Client: Which surface of the target does this nanobody cover?

Consultant: It covers a helix, the neighbouring strand and the loop between them on BolA, a transcriptional regulator from Holospora. All structures and binding outcomes here are computed, not measured.

Client: The target sequence is: MNFTTDSSVTNVVWVHQQLIQAFPGALVTVTDTRKDDQHLSVHIITALFKDVSLIQRHRQVYSALQGETGYRVHALSLCTQTPEEAS

The starting binder, numbered sequentially like the target, is: QVKLEESGGGLVQAGGSLRLSCAASERLGSRDYTAWFRQAPGAEREFVAVISGSDGKTYYADSVKGRFTISRDNAKVTVYLQMNNLKREDTAVYFCAVYKIIISGGQVTTVPYWGQGTQVTVSS

Backbone model:
């Protein structure tokens, strides 16, 4: 299984991979903030967020993670922007 | 610095086919992915298709599903976009993009590289 929880497949890589698949063309950065692979920060910039409310952006991000946030990753901090907002 | 060169664009009648190529200056890594975007005059650049370097999975914009196929060669240097049953609304400059994935110090980032574009014009 390519995305197991063993030491060769980190949650930071897994989260990044799910998000680039769900948001084609997005610029995605995922950071392991406590070096425990459980407290992750996500910065995602995509034109797909144009005219999408913050709540709906976060819902789309959590949906892309297939409901595994509470089981796979203990804490996820999100910064969701359009390219215009990030400039 | 990855350099990308698109080719295969041109003028085609509606219902026709074209195959675009995107040649990379270096072999792409297993974590990288390649996408096609397009931009019509006066419009924003829009997503068309993407292929993952790791597992070869593909994703398509709804407007091209069933008509366009993204693929890559065994050497992972060239990515193709096969465009069938072309419509006037497919007229655009088509851009190839490679997204390099950088993993360092507990961080994973995405770095995009773009080609110069190739014109596709679909006449009625």
């Amino acid at each position: 299984m390519n995305f197991t929880t063993d030491s060769s497949v980190t949650n930071v890589v897994w989260v990044h991979q799910q998000l680039i698949q769900a948001f084609p063309g997005a610029l995605v950065t995922v950071t392991d903030t406590r070096k425990d692979d459980q407290h992750l920060s996500v910065h995602i910039i995509t034109a797909l967020f144009k005219d999408v409310s913050l709540i709906q952006r976060h819902r789309q991000v959590y949906s892309a993670l297939q409901g595994e946030t509470g089981y796979r990753v203990h804490a996820l901090s999100l910064c969701t922007q359009t390219p215009e907002e990030a400039s | 610095q990855v350099k990308l060169e698109e080719s295969g664009g041109g003028l085609v009648q509606a219902g026709g086919s074209l195959r675009l190529s995107c040649a990379a200056s270096e072999r792409l890594g297993s974590r990288d992915y390649t996408a096609w975007f397009r931009q019509a005059p006066g419009a924003e650049r829009e997503f068309v298709a993407v292929i993952s370097g790791s597992d070869g999975k593909t994703y398509y914009a709804d407007s091209v599903k069933g008509r366009f196929t993204i693929s890559r060669d065994n050497a992972k240097v060239t990515v193709y976009l096969q465009m069938n049953n072309l419509k006037r609304e497919d007229t655009a400059v088509y851009f190839c993009a490679v997204y390099k994935i950088i993993i360092s110090g507990g961080q994973v980032t995405t770095v995009p590289y773009w080609g110069q574009g190739t014109q596709v014009t679909v006449s009625s």

How do they meet?

Consultant: The binder's CDR3 pairs backbone to backbone with target strand residues V28, V30 and D32. CDR1, CDR2 and CDR3 side chains reach the target helix, while the framework meets the loop at target P24 and G25.

Client: What does S52→D/Y99→F/I101→L do to the binder?

Consultant: It is predicted to be strongly deleterious. In the starting design, CDR2's S52 has no steady contact, while in CDR3, Y99 hydrogen-bonds to the target's G25 backbone and I101 rests against target H16. Phenylalanine lacks that hydroxyl, but the variant cannot be placed reliably, so the cause is unresolved.

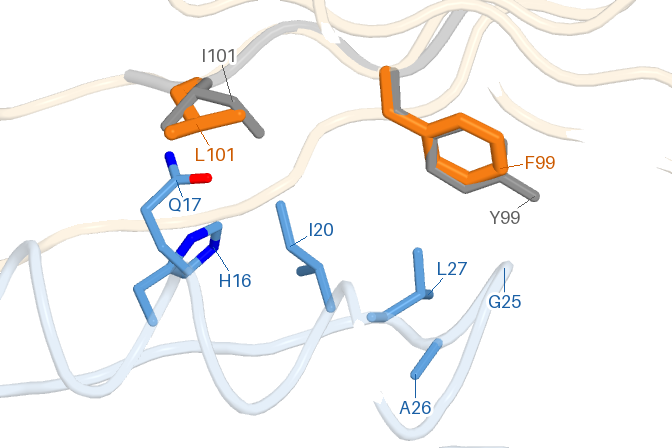
Y99→F/I101→L near target H16, I20 and G25, with old side chains gray, new ones orange and target residues blue. Each close-up shows one of several predicted models, with close polar atoms joined by dashes; the text goes by what most predictions agree on, which may be fewer bonds.

Client: And S52→W/Y99→A?

Consultant: The pair is predicted to be neutral. Alanine gives up target G25 and binder T109 leaves target T29, while the broad tryptophan ring reaches target I20 and Q21. Gain may offset loss. The starting design remains the incumbent, our best so far.

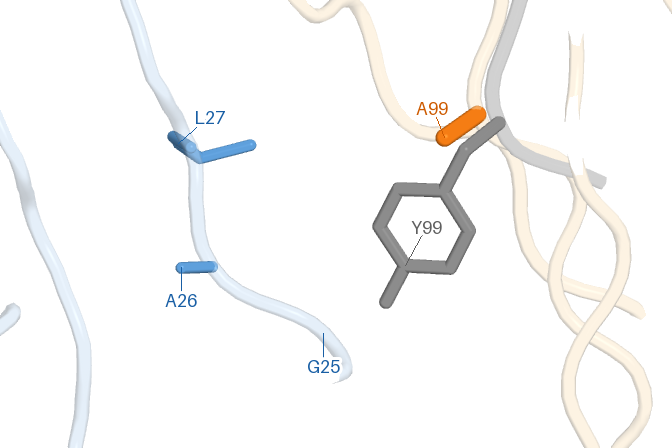
Y99→A beside target G25, A26 and L27.

Client: What about Y59→F/Y99→I?

Consultant: Predicted binding is essentially unchanged. CDR2's position 59 loses its hydrogen bond to target Q21, and position 99 loses its bond to target G25. Only a contact between framework E44 and target K50 is added, suggesting neither hydroxyl is essential here.

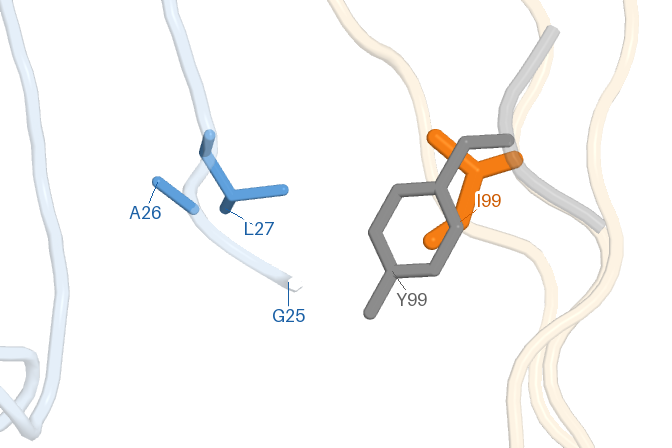
Y99→I near target G25 and L27.

Client: How does V108→T/T110→F fare in CDR3?

Consultant: It is predicted to be neutral. T108 keeps target V12 but loses V13 and H16, while F110 trades side-chain hydrogen bonds for contact with target V12, H16 and V28. Both retain their backbone bonds, though the binder shifts and its G106 releases target D32.

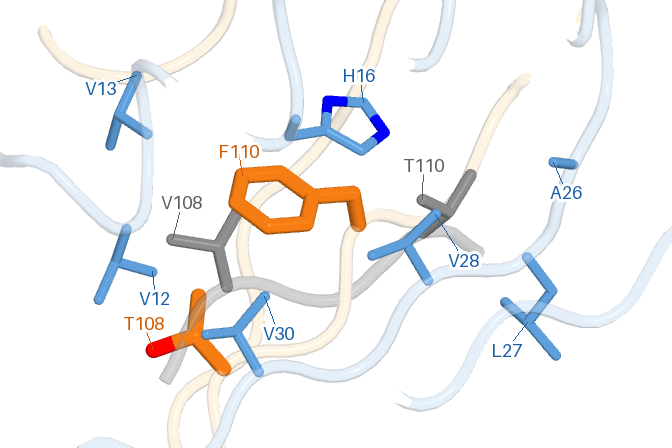
V108→T/T110→F among target V12, H16, V28 and V30.

Client: Suppose we take Y33→K/Q107→G/T109→Q?

Consultant: That is a far poorer predicted binder, with no dependable placement. Originally, CDR1's Y33 lies against target I20, CDR3's Q107 and T109 flank target T29, and Q107 hydrogen-bonds to target T31. Glycine removes that side chain and may loosen the strand pairing.

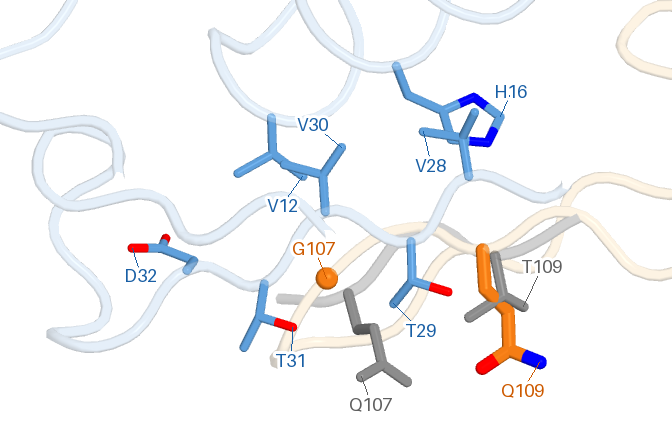
Q107→G/T109→Q along target T29, V30 and T31.

Client: What comes of R31→Y/D55→N?

Consultant: This is a better predicted binder and becomes the incumbent. In CDR1, arginine only grazes target V13, whereas tyrosine settles against it, plausibly because a ring suits that nonpolar side chain. CDR2's position 55 has no steady contact either way, though its contribution cannot be separated.

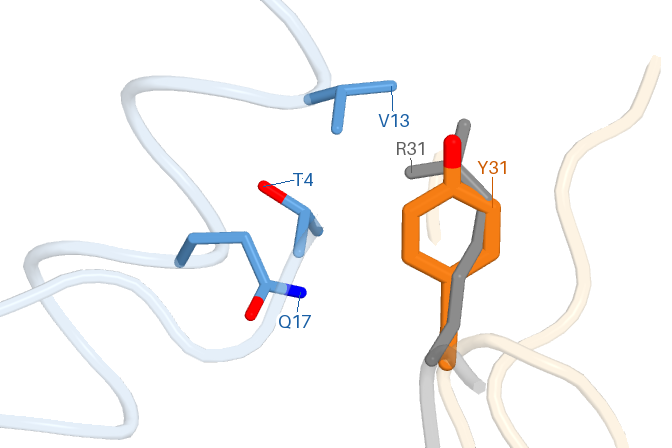
R31→Y near target V13 and Q17.

Client: And I101→T/G106→D on that incumbent?

Consultant: The predicted effect is neutral, so neither change is kept. T101 stays against target H16 and adds a hydrogen bond to Q17. D106 keeps the backbone bond to target D32 and touches K35, but proximity to D32's like charge may offset the gains.

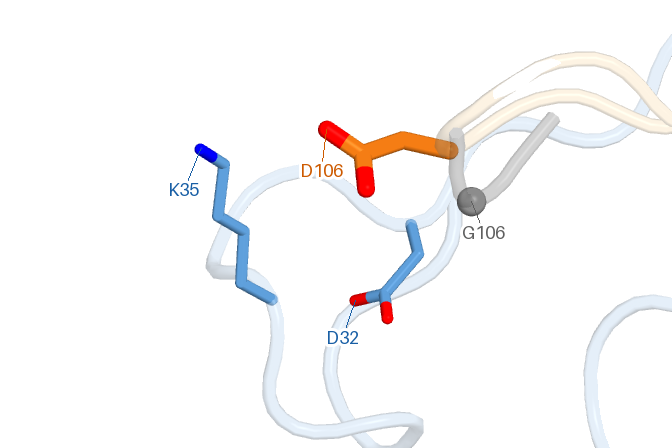
G106→D beside target D32 and K35.

Client: What happens with Y31→F/Y99→D?

Consultant: Predicted binding falls sharply, and the variant's position is uncertain. The incumbent's Y31 meets target V13, and its Y99 covers target G25 and L27. Aspartate would put a charge against that nonpolar patch, a plausible cost, although Y31's lost hydroxyl could also matter.

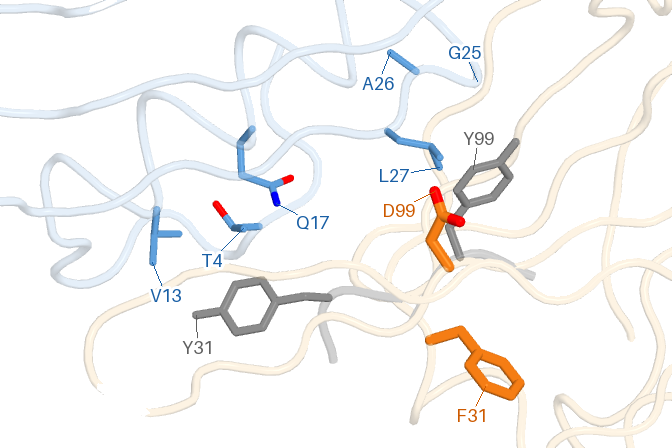
Y31→F/Y99→D overlaid on the earlier pose, near target V13, G25 and L27.

Client: How about Y59→R/V108→N?

Consultant: Together they are predicted to be highly deleterious. Binder Y59 normally touches target Q21, and V108 nestles among target V12, V13 and H16. Short, polar asparagine may fit there badly, but without a trustworthy model of the complex, arginine is equally suspect.

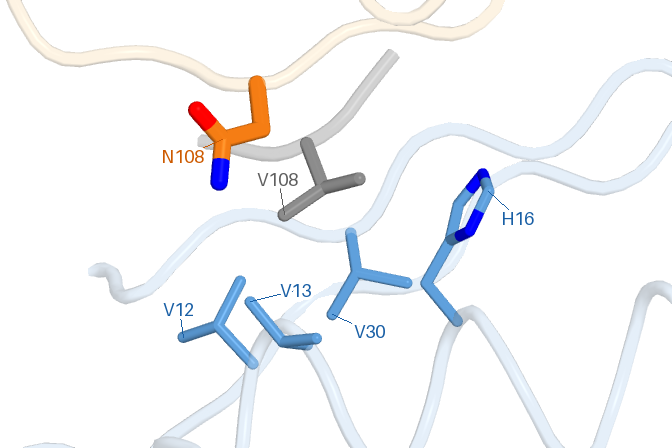
V108→N overlaid on the earlier pose, near target V12, V13 and H16.

Client: And Y31→N/N55→D/T109→Y?

Consultant: The result is a poorer predicted binder. N31 loses the ring's contact with target V13, position 55 still has no steady partner, and Y109 meets target T29 as threonine does. The missing ring is a reasonable explanation, though it is not isolated.

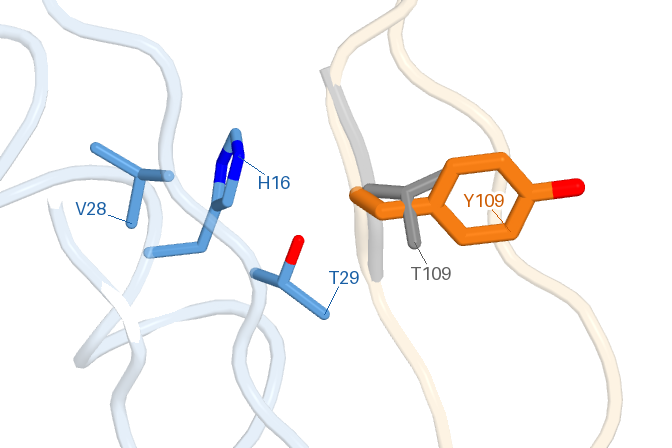
T109→Y beside target H16, V28 and T29.

Client: What does Y33→S/K57→R/G106→D give?

Consultant: It is predicted to be beneficial, and all three changes carry forward. Small S33 leaves target I20, which binder Y31 and I101 now reach, perhaps because room opens up. Binder S52 gains target P24, while framework contacts with target P24, G25 and K50 disappear. CDR2's R57 makes no steady contact, and D106 keeps its backbone bond to target D32 despite their like charges.

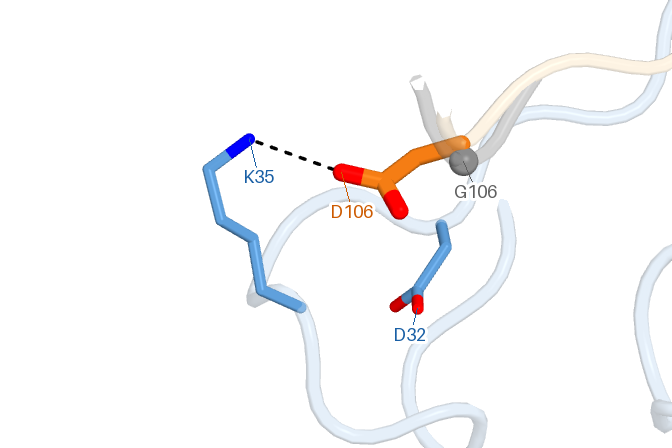
G106→D near target D32 and K35.

Client: From there, Y31→K/Y99→W?

Consultant: That makes a much poorer predicted binder. Lysine loses Y31's contacts with target Q17 and I20, and tryptophan keeps target G25 but loses L27. Binder S52 and I101 also release target P24 and I20, suggesting a broad loss of nonpolar contact.

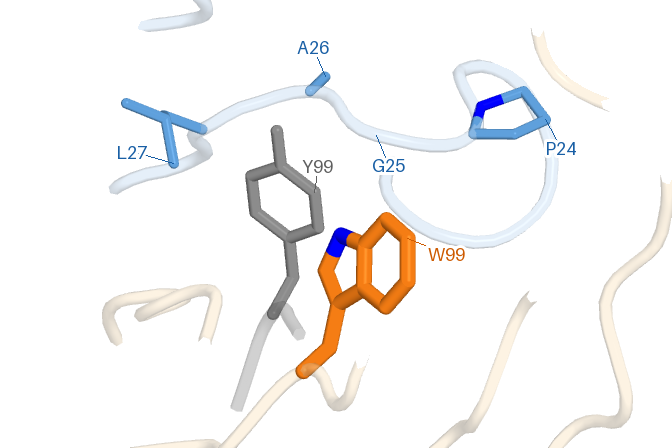
Y99→W beside target P24, G25 and L27.

Client: What of Y99→E/P112→S?

Consultant: The prediction is strongly deleterious, with no reliable arrangement of the chains. In the incumbent, both CDR3 residues lean on target L27, and Y99 also covers target G25. A charged group and a small polar one probably make poor partners for leucine.

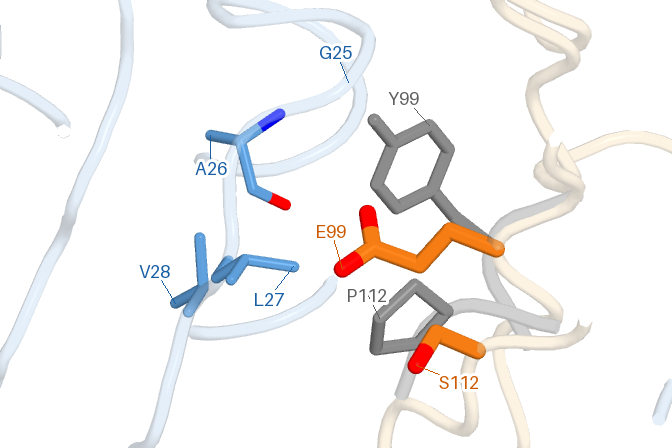
Y99→E/P112→S overlaid on the earlier pose, near target G25 and L27.

Client: And S33→F/T109→N?

Consultant: This variant is a far poorer predicted binder and cannot be positioned with confidence. The incumbent's S33 skims target P24 and G25, and its T109 only brushes target H16, V28 and T29. Such light contacts explain little, though a ring at 33 might now crowd the interface.

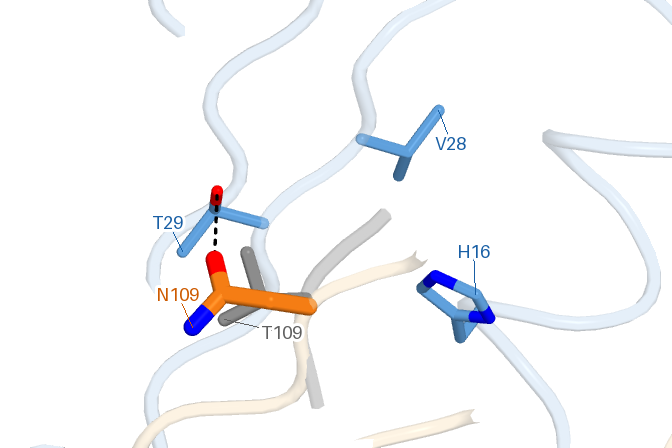
T109→N near target H16, V28 and T29.

Client: How does I101→T/Q107→R/T110→L do?

Consultant: It is predicted to be severely deleterious, leaving the binding geometry unresolved. The incumbent's I101 touches target H16 and I20, Q107 hydrogen-bonds to target T31, and T110 bonds to target H16 and V28. Leucine lacks threonine's hydroxyl, but so does phenylalanine in an earlier neutral variant, so that loss may not be the whole story.

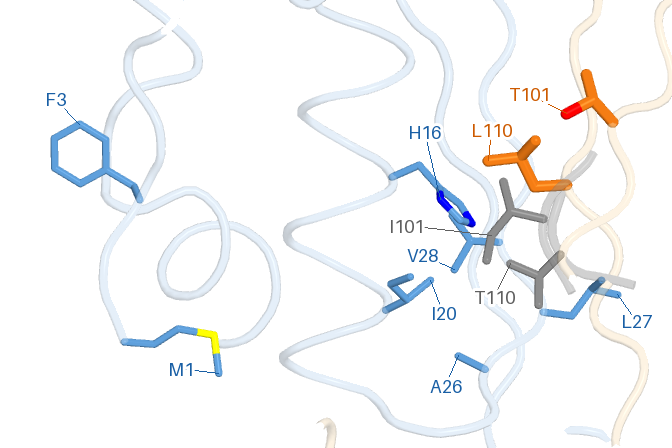
I101→T/T110→L among target H16, I20, L27 and V28.

Client: What about S33→Y/T110→R?

Consultant: Here predicted binding is far weaker, and no convincing complex emerges. Tyrosine restores bulk where S33 skims the target loop, while long, charged arginine replaces a compact threonine beside target H16, L27 and V28. Crowding at either position is plausible.

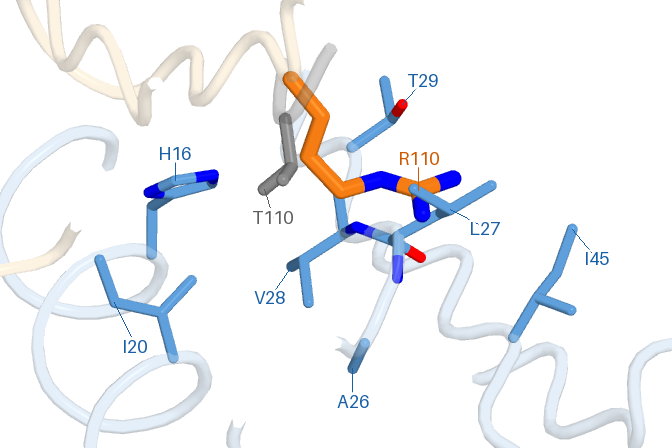
T110→R overlaid on the earlier pose, near target H16, L27 and V28.

Client: And Y59→F/V108→Q?

Consultant: The pair is predicted to be beneficial and gives a new incumbent. F59 keeps tyrosine's contacts with target P24 and L48. Q108 loses target V12 but retains V13 and the V30 backbone bond, and adds a hydrogen bond to H16. Glutamine's extra reach over asparagine may allow that bond, though neither change is isolated.

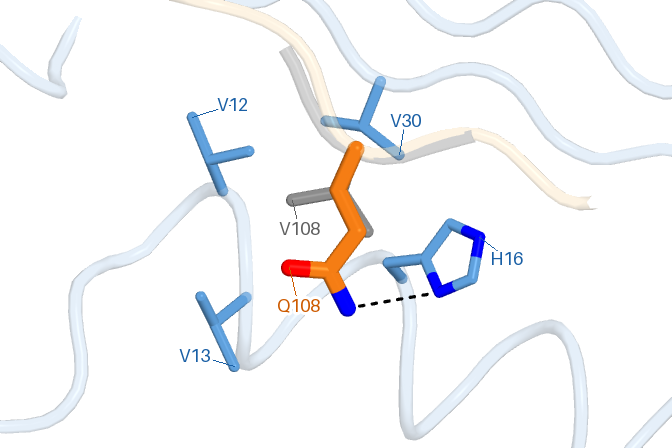
V108→Q among target V12, V13, H16 and V30.

Client: Which design is best overall?

Consultant: That last one, a far better predicted binder than the start, with a confidently modelled interface. It carries R31→Y/Y33→S/D55→N/K57→R/Y59→F/G106→D/V108→Q.

Its sequence is: QVKLEESGGGLVQAGGSLRLSCAASERLGSYDSTAWFRQAPGAEREFVAVISGSNGRTFYADSVKGRFTISRDNAKVTVYLQMNNLKREDTAVYFCAVYKIIISGDQQTTVPYWGQGTQVTVSS

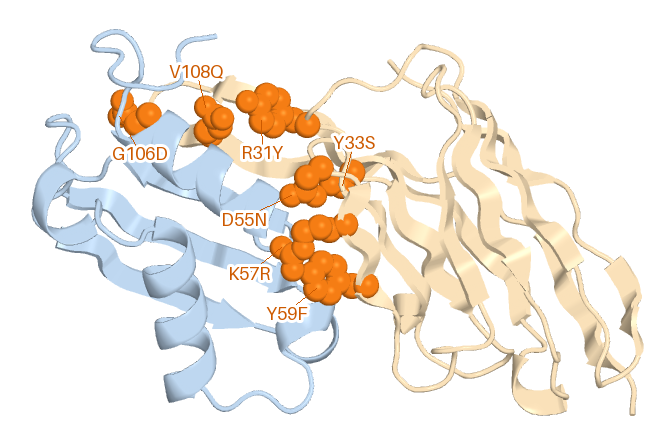
The final complex, with target pale blue, binder pale orange and side chains differing from the start as orange spheres.

Client: So what does this target want from a binder?

Consultant: The predictions favor CDR3 backbone pairing from binder positions 106, 108 and 110 to target D32, V30 and V28. Alongside it, they favor hydrogen-bonding side chains: Q108 and T110 for target H16, and Q107 for target T31.

They also favor nonpolar cover, with binder Y31 and I101 on target I20, F59 on target P24 and L48, and Y99 and P112 on target L27. A small residue at binder position 33 appears to suit this arrangement.

They disfavor variants with acidic residues at binder position 99, lysine or asparagine at 31, renewed bulk at 33, or replacements for T109. Because changes always come in groups, each of these preferences remains an inference.